# Fitting an antibody to an immunoglobulin V-set domain

How can an antibody hold a surface where oily and charged side chains lie close together? Exposed leucines and a phenylalanine offer nonpolar packing, but the neighboring glutamates and arginines need water or polar partners. This is the problem posed by our target, an immunoglobulin V-set domain-containing protein from Percomorphaceae.

Target: AEVGAVNMTIPNALIRGAVGGEALLSVRYSSFSLDLPVIKWQLQREKAVTVVQSIGTDIIGTLRPEYQDRILVFENGTLLLHNLRLSDDGTYDVEISITDDIFTGEGSITLTVDGRVRNSSV

Starting antibody Fv: VH: EVQLQQSGPELVKPGASVKMSCKASGYTDDDAFFNWVKQSHGKSLEWIGRIDPKNGETFYNQKFKGKATLTVDKSSRTAHMELRSLTSADSALYFCVRSPYSETSSLNYWGQGTTVTVSS VL: DILLTQSPAILSVSPGERVSFSCRASQSVGKFLHWYQQRTNGSPRLVIKYASLLESGIPSRFSGSGSGTDFTLSINSVESEDIADYYCQQSSENPYTFGGGTKLEIK

Folding the sequences together gives this model.
């Protein structure tokens, strides 16, 4: 018997983008609940950096300055990060939880951001 | 910024095949799909499919399975589309389009288009 | 396949007027709905992505709104360079589909 109340899958765990472009960090989740999920995205660093936290698509609190006007959260938990910077490179952890479900869905997506000609990385 | 250069116009006979190309130039990342879009004379737009340039993996609109074949030359960053068994219905403008590496992404950069004319 | 219905087929407005383009989906596409401009003899050009995000290089007079099945593209003060065909397109599921387009004319 499955006890997990939030079932999450990540179609593409490795995403590449270019400076100035966009990245869709795509997830899917399912739950027996009709309640809106709490969605949290964090960038792995020495100390985890919170990118965004939301209830459904409603962002909680104030985005960090480096993410202002660059973030969109979708109903399915997907994170859009546009106008990419080299500093966006890294592994992002997502957590989706719903209050009346027992388990939290978790996953990770690695984003590689390529630069331009003079400092060619690839 | 990515530039997409498509091959020139094609005049072909019914029943023949045509193969057109799309070369990405300038700075590009390897994680952008090549998509193909047909624009018919009434200006309607139809998505044909996409190809992953890193591994050649394709996804086709069911309407175009058997009609279109998408391939990619990894070394030259050139995508190709072959249309077979041409009829007058295949006369159209065909766009090569870049999209980010996600199945739900926008179609953000468009080539100039390749005109195919199937003569009667 | 998800059907996108654009209305009206033709919009005629005076320079400086506000105009709105409608796109309706046969089922929910969330915010995976995009708008393209195509000038005569030109290629489509992405204007609004993900329902409401303005693409880089597009004038701020363009805006988009909506979610689910009903979407609107707006130009708050139409200029002559905005004469074009406008298409909506969904990327929520394969195959991607386009609306039939709305032609913008200046009278």
């Amino acid at each position: 018997a499955e006890v997990g109340a939030v079932n999450m899958t990540i179609p593409n765990a490795l995403i590449r983008g270019a400076v100035g472009g966009e990245a869709l960090l795509s997830v899917r989740y399912s739950s027996f609940s009709l309640d809106l999920p709490v969605i949290k995205w964090q960038l792995q660093r020495e100390k985890a950096v919170t990118v965004v936290q939301s209830i459904g698509t409603d962002i909680i609190g104030t985005l960090r300055p480096e993410y202002q006007d660059r973030i969109l959260v979708f109903e399915n938990g997907t994170l859009l990060l546009h106008n990419l910077r080299l500093s966006d490179d890294g592994t992002y952890d997502v957590e989706i939880s719903i209050t009346d479900d027992i388990f939290t869905g978790e996953g990770s997506i690695t984003l590689t951001v390529d630069g331009r000609v003079r400092n060619s990385s690839v | 910024e990515v530039q997409l250069q498509q091959s020139g116009p094609e005049l072909v006979k019914p029943g023949a095949s045509v193969k057109m190309s799309c070369k990405a130039s300038g700075y590009t990342d390897d994680d952008a799909f090549f998509n193909w879009v047909k624009q018919s004379h009434g200006k309607s737009l139809e998505w044909i499919g996409r190809i992953d340039p890193k591994n050649g993996e394709t996804f086709y609109n069911q309407k175009f399975k058997g009609k279109a074949t998408l391939t990619v030359d990894k070394s030259s960053r050139t995508a190709h589309m072959e249309l077979r068994s041409l009829t007058s219905a295949d006369s159209a403008l065909y766009f090569c389009v870049r999209s980010p590496y996600s199945e739900t992404s926008s179609l953000n950069y468009w080539g100039q288009g390749t005109t195919v004319t199937v003569s009667s | 396949d998800i059907l996108l219905t654009q209305s009206p087929a033709i919009l005629s407005v005076s320079p400086g007027e506000r105009v709105s383009f409608s796109c309706r989906a046969s089922q929910s596409v969330g915010k995976f709905l995009h708008w393209y401009q195509q000038r005569t003899n030109g290629s489509p050009r992405l204007v609004i992505k993900y329902a409401s995000l303005l693409e880089s290089g597009i004038p701020s007079r363009f805006s988009g709104s909506g979610s689910g099945t009903d979407f609107t593209l707006s130009i708050n003060s139409v200029e002559s360079e905005d004469i074009a065909d406008y298409y909506c397109q969904q990327s929520s599921e394969n195959p991607y589909t386009f609306g039939g387009g709305t032609k913008l004319e200046i009278k």

Numbering runs sequentially along each chain. Residues labelled heavy or light belong to the antibody, and each design is compared with the baseline, the best so far. Every structure, gain, loss and tie here is a computational estimate, not a measurement.

## Heavy P100N

Problem: Heavy P100, in CDR-H3, packs against target E22. What happens with a polar asparagine there?

Solution: The design underperforms in silico and is dropped. It has no reliable pose, perhaps because proline's ring helps shape the loop.

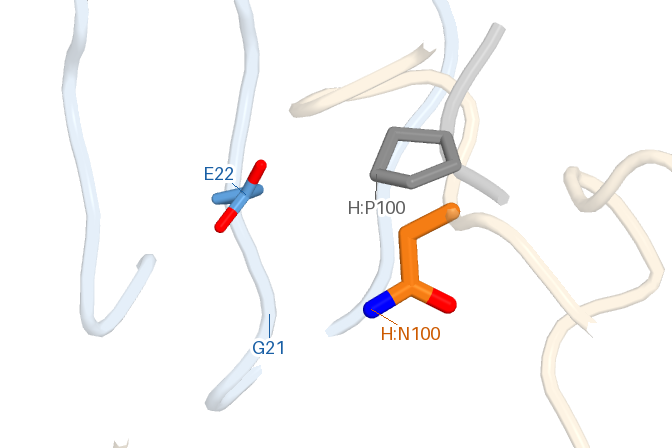
Heavy P100N overlaid on the baseline pose near target G21 and E22, with the old side chain gray, the new orange and the target blue. In every panel, a dashed line is a polar contact in that particular model; some don't hold up in repeat predictions, and the text doesn't count them.

## Heavy D29H and light L53Y

Problem: Heavy D29, in CDR-H1, grazes target G17 and D114, while light L53, in CDR-L2, rests against target L72 and H82. Do rings suit these places?

Solution: The pair underperforms in silico and is discarded. Its placement is uncertain, and neither mutation can be blamed individually.

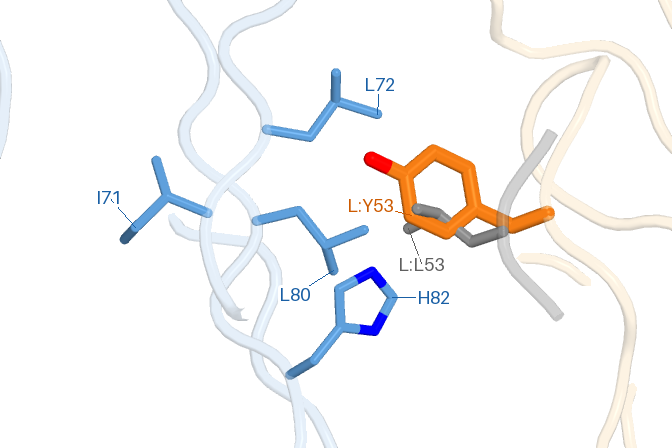
Light L53Y with target I71, L72, L80 and H82.

## Heavy T104M

Problem: Heavy T104, in CDR-H3, only brushes target L24. How does a longer, nonpolar side chain fare?

Solution: It outperforms the baseline in silico and is kept. The pose shifts, heavy M104 lies against target R28, and heavy S102 gains a hydrogen bond to the target L24 backbone. Methionine probably reaches the arginine's hydrocarbon stem where threonine cannot.

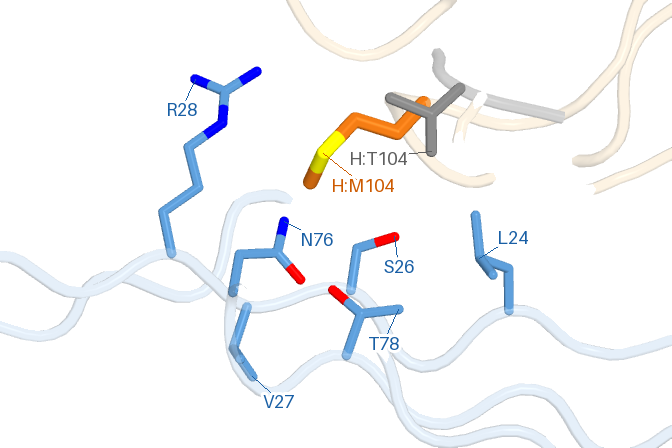
Heavy T104M with target L24, S26, V27, R28, N76 and T78.

## Heavy Y101F

Problem: Heavy Y101, in CDR-H3, sits loosely beside target N12, L14 and I15. Does its hydroxyl matter?

Solution: The design ties in silico, so tyrosine stays. Heavy F101 packs against target N12, while light Y50 loses a hydrogen bond to target E22. These changes may offset each other.

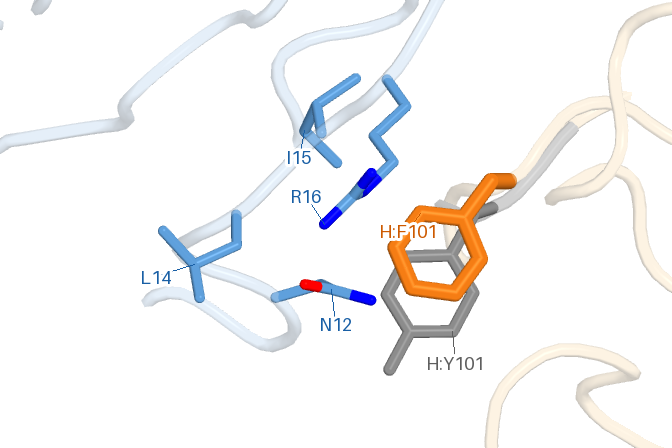
Heavy Y101F with target N12, L14, I15 and R16.

## Heavy Y27F and S106G

Problem: Heavy Y27, in CDR-H1, contacts target A18, and heavy S106, in CDR-H3, skims target E22. What does removing their hydroxyls do?

Solution: Little changes in silico, and the baseline stands. Neither replacement keeps a steady contact, suggesting that the original contacts contribute little.

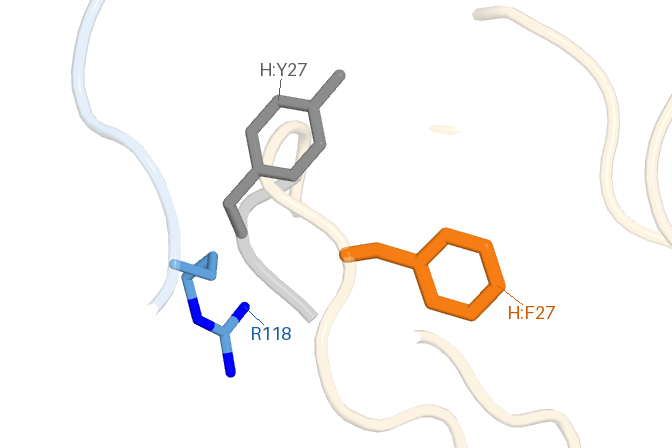
Heavy Y27F near target R118, with the old binder overlaid on the new pose.

## Light G30D

Problem: Light G30, in CDR-L1, hardly touches target E75. What follows from placing an acid beside an acid?

Solution: The design outperforms the baseline in silico and replaces it. Light D30 packs against target F74 and E75 and hydrogen-bonds to the backbone of target E75 and N76. These contacts apparently outweigh the charge repulsion and some lost CDR-H3 contacts.

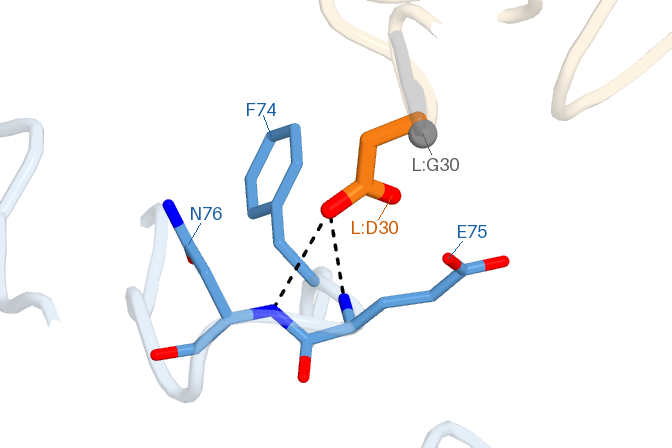
Light G30D with target F74, E75 and N76.

## Light D30E

Problem: Light D30 now engages target F74, E75 and N76. Is glutamate, one carbon longer, interchangeable with it?

Solution: It underperforms in silico by a wide margin, and aspartate stays. Light E30 merely grazes target N76, and light F32 loses its packing against target T78. The longer chain probably carries the carboxylate past its backbone partners.

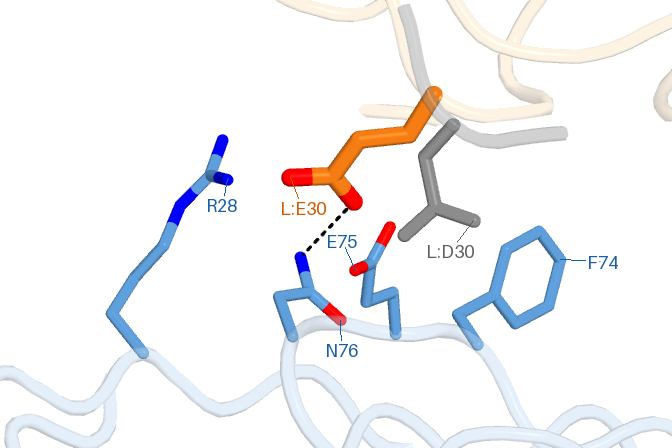
Light D30E with target R28, F74, E75 and N76.

## Heavy S105W

Problem: Heavy S105, in CDR-H3, makes faint contact with target L24. What does tryptophan do here?

Solution: The design greatly underperforms in silico and is dropped. Heavy W105 packs against target L24 and hydrogen-bonds to target S26, but the pose shifts. Heavy E103 ends up near like-charged target E22, and light Y50 loses its hydrogen bond to that residue. The bulky ring likely gains its contacts at the expense of the overall fit.

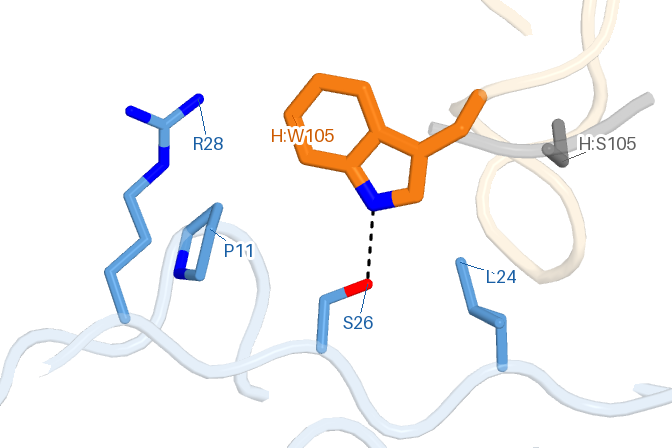
Heavy S105W with target P11, L24, S26 and R28.

## Heavy Y101F with light D30 in place

Problem: Heavy Y101 lightly touches target N12 and I15. How does phenylalanine compare on this baseline?

Solution: The two are level in silico, and tyrosine remains. Heavy F101 packs against target N12, L14 and I15, but those contacts do not explain the tie.

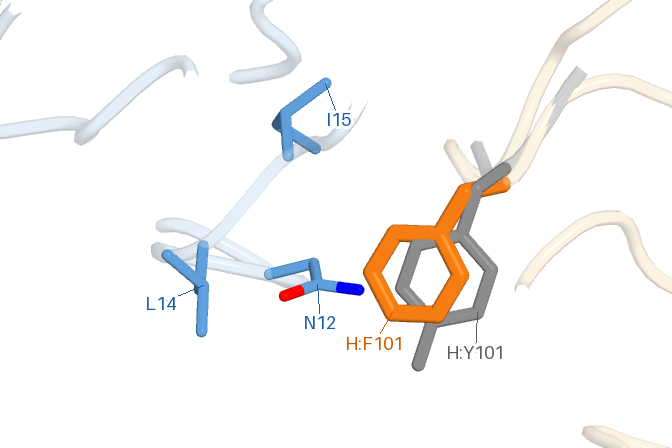
Heavy Y101F with target N12, L14 and I15.

## Heavy M104F and light S28N

Problem: Heavy M104 now only skims target L24, S26, V27, R28, N76 and T78. Light S28, in CDR-L1, brushes target E75. How do a ring and an amide fare?

Solution: Together they outperform the baseline in silico, and both are kept. Heavy F104 packs against target S26 and R28, and light N28 hydrogen-bonds to target E75, although light D30 and Y50 lose hydrogen bonds. A flat ring suits arginine and an amide can donate to glutamate, so either mutation or both could be responsible.

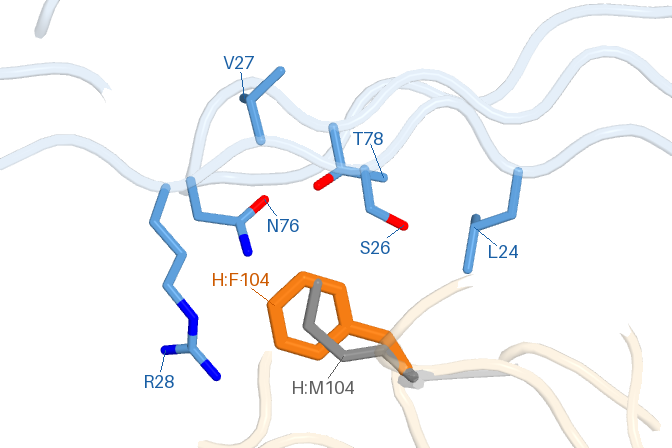
Heavy M104F with target L24, S26, V27, R28, N76 and T78.

## Heavy S102L

Problem: Heavy S102, in CDR-H3, packs against target L24 and hydrogen-bonds to its backbone and to target S26. Can leucine take its place?

Solution: In silico, the design underperforms sharply and is set aside. The pose moves, and heavy L102 lies against target E22 without serine's hydrogen bonds. Leucine may be too bulky for the original spot.

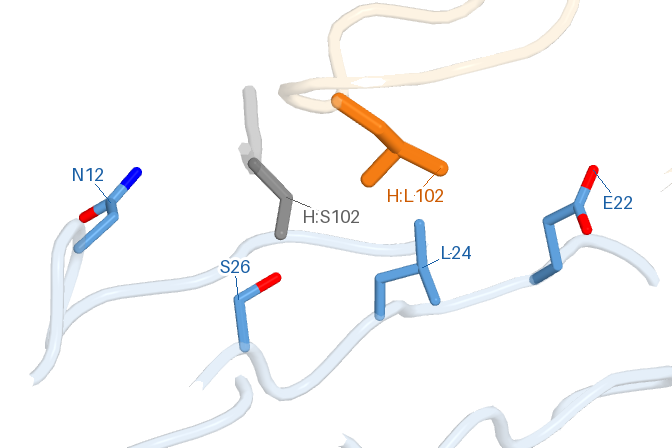
Heavy S102L with target N12, E22, L24 and S26.

## Light F32L and Y50G

Problem: Light F32, in CDR-L1, covers target F74, N76 and T78. Light Y50, in CDR-L2, covers target L24, F74 and L80. What if both rings go?

Solution: The design underperforms heavily in silico and is discarded. No dependable pose emerges. Uncovering the nonpolar patch is a plausible cause, though the mutations' effects cannot be separated.

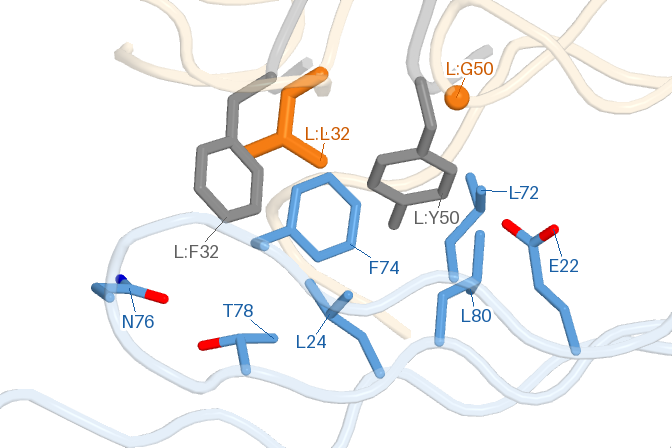
Light Y50G and F32L with target E22, L24, L72, F74, N76, T78 and L80.

## Heavy Y27M

Problem: Heavy Y27 now hydrogen-bonds to target D114 and leans on target R116. How does methionine compare?

Solution: It matches the baseline in silico and is not adopted. Heavy M27 packs against target R118 instead, suggesting that this edge has no fixed partner.

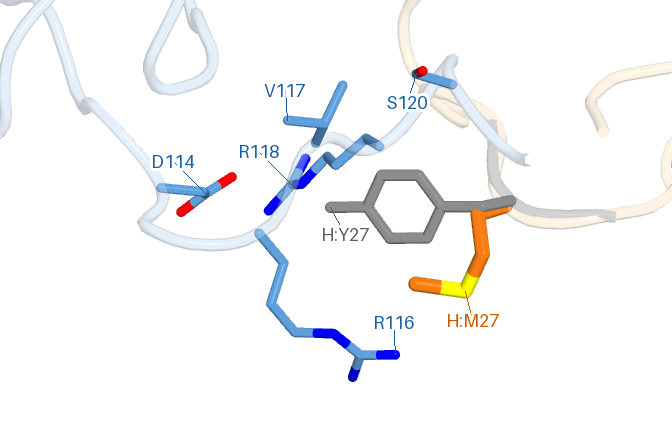
Heavy Y27M with target D114, R116, V117, R118 and S120.

## Heavy S102D

Problem: Heavy S102 hydrogen-bonds to target S26 and the target L24 backbone. What does a short acid do here?

Solution: The result is a draw in silico, so serine stays. Heavy D102 retains the packing against target L24 and the bond to target S26, but not the backbone bond. It is probably compact enough to fit much as serine does.

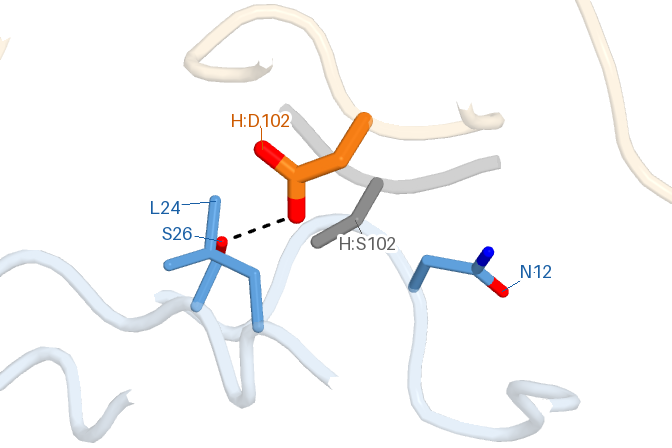
Heavy S102D with target N12, L24 and S26.

## Heavy S102P

Problem: Heavy S102 still engages target L24 and S26. What happens with proline, which cannot donate a hydrogen bond?

Solution: The design outperforms the baseline in silico and takes its place. Heavy P102 packs against target P11 and N12, while heavy Y101 takes over the packing and backbone hydrogen bond at target L24. A compact, rigid residue may favor this loop arrangement.

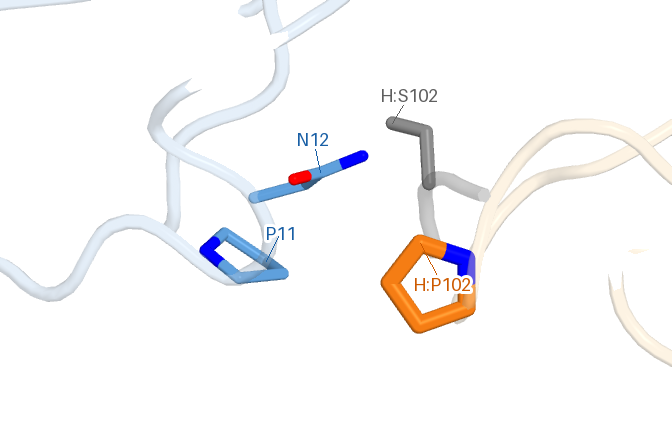
Heavy S102P with target P11 and N12, with the old binder overlaid on the new pose.

## Heavy Y27F

Problem: Heavy Y27 now just grazes target D114. Does removing its hydroxyl alone matter?

Solution: Performance is about unchanged in silico, and tyrosine stays. Heavy F27 has no stable contact, consistent with a peripheral position.

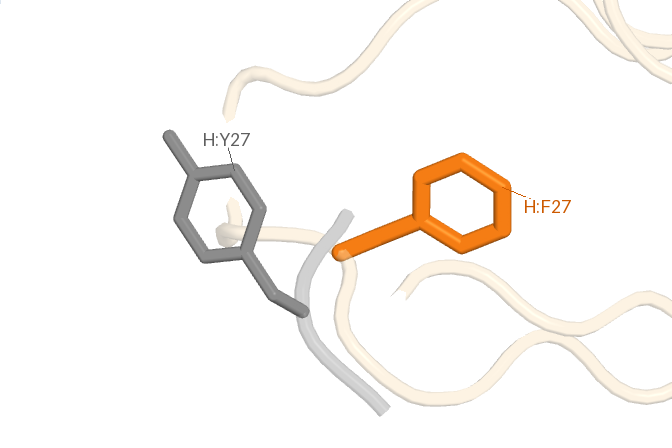
Heavy Y27F, with the old binder overlaid on the new pose and no target residue close enough to draw.

## What the target favors

The best design carries heavy S102P and T104F with light S28N and G30D. It far outperforms the start in silico, with a confidently predicted interface.

Final sequence: VH: EVQLQQSGPELVKPGASVKMSCKASGYTDDDAFFNWVKQSHGKSLEWIGRIDPKNGETFYNQKFKGKATLTVDKSSRTAHMELRSLTSADSALYFCVRSPYPEFSSLNYWGQGTTVTVSS VL: DILLTQSPAILSVSPGERVSFSCRASQNVDKFLHWYQQRTNGSPRLVIKYASLLESGIPSRFSGSGSGTDFTLSINSVESEDIADYYCQQSSENPYTFGGGTKLEIK

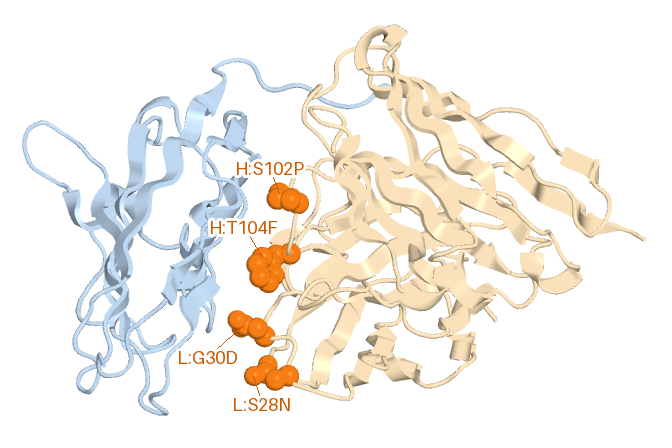
The final complex, with the target pale blue, the binder pale orange and side chains that differ from the start as orange spheres.

The predictions favor covering the target's nonpolar patch of L24, L72, F74 and L80 with aromatic light F32 and Y50 and aliphatic light L53. Around it, light K49 forms a salt bridge with target E22, and heavy E103 with target R28. Target E75 suits a short aspartate at light 30 against its backbone, and accepts a hydrogen bond from light N28.

In CDR-H3, they favor proline at heavy 100 and 102, an aromatic ring at heavy 101, and a large nonpolar side chain at heavy 104 beside target R28. Heavy 27 tolerates phenylalanine or methionine. They argue against bulk at heavy 102 or 105, a longer acid at light 30, and removing the light F32 and Y50 rings together.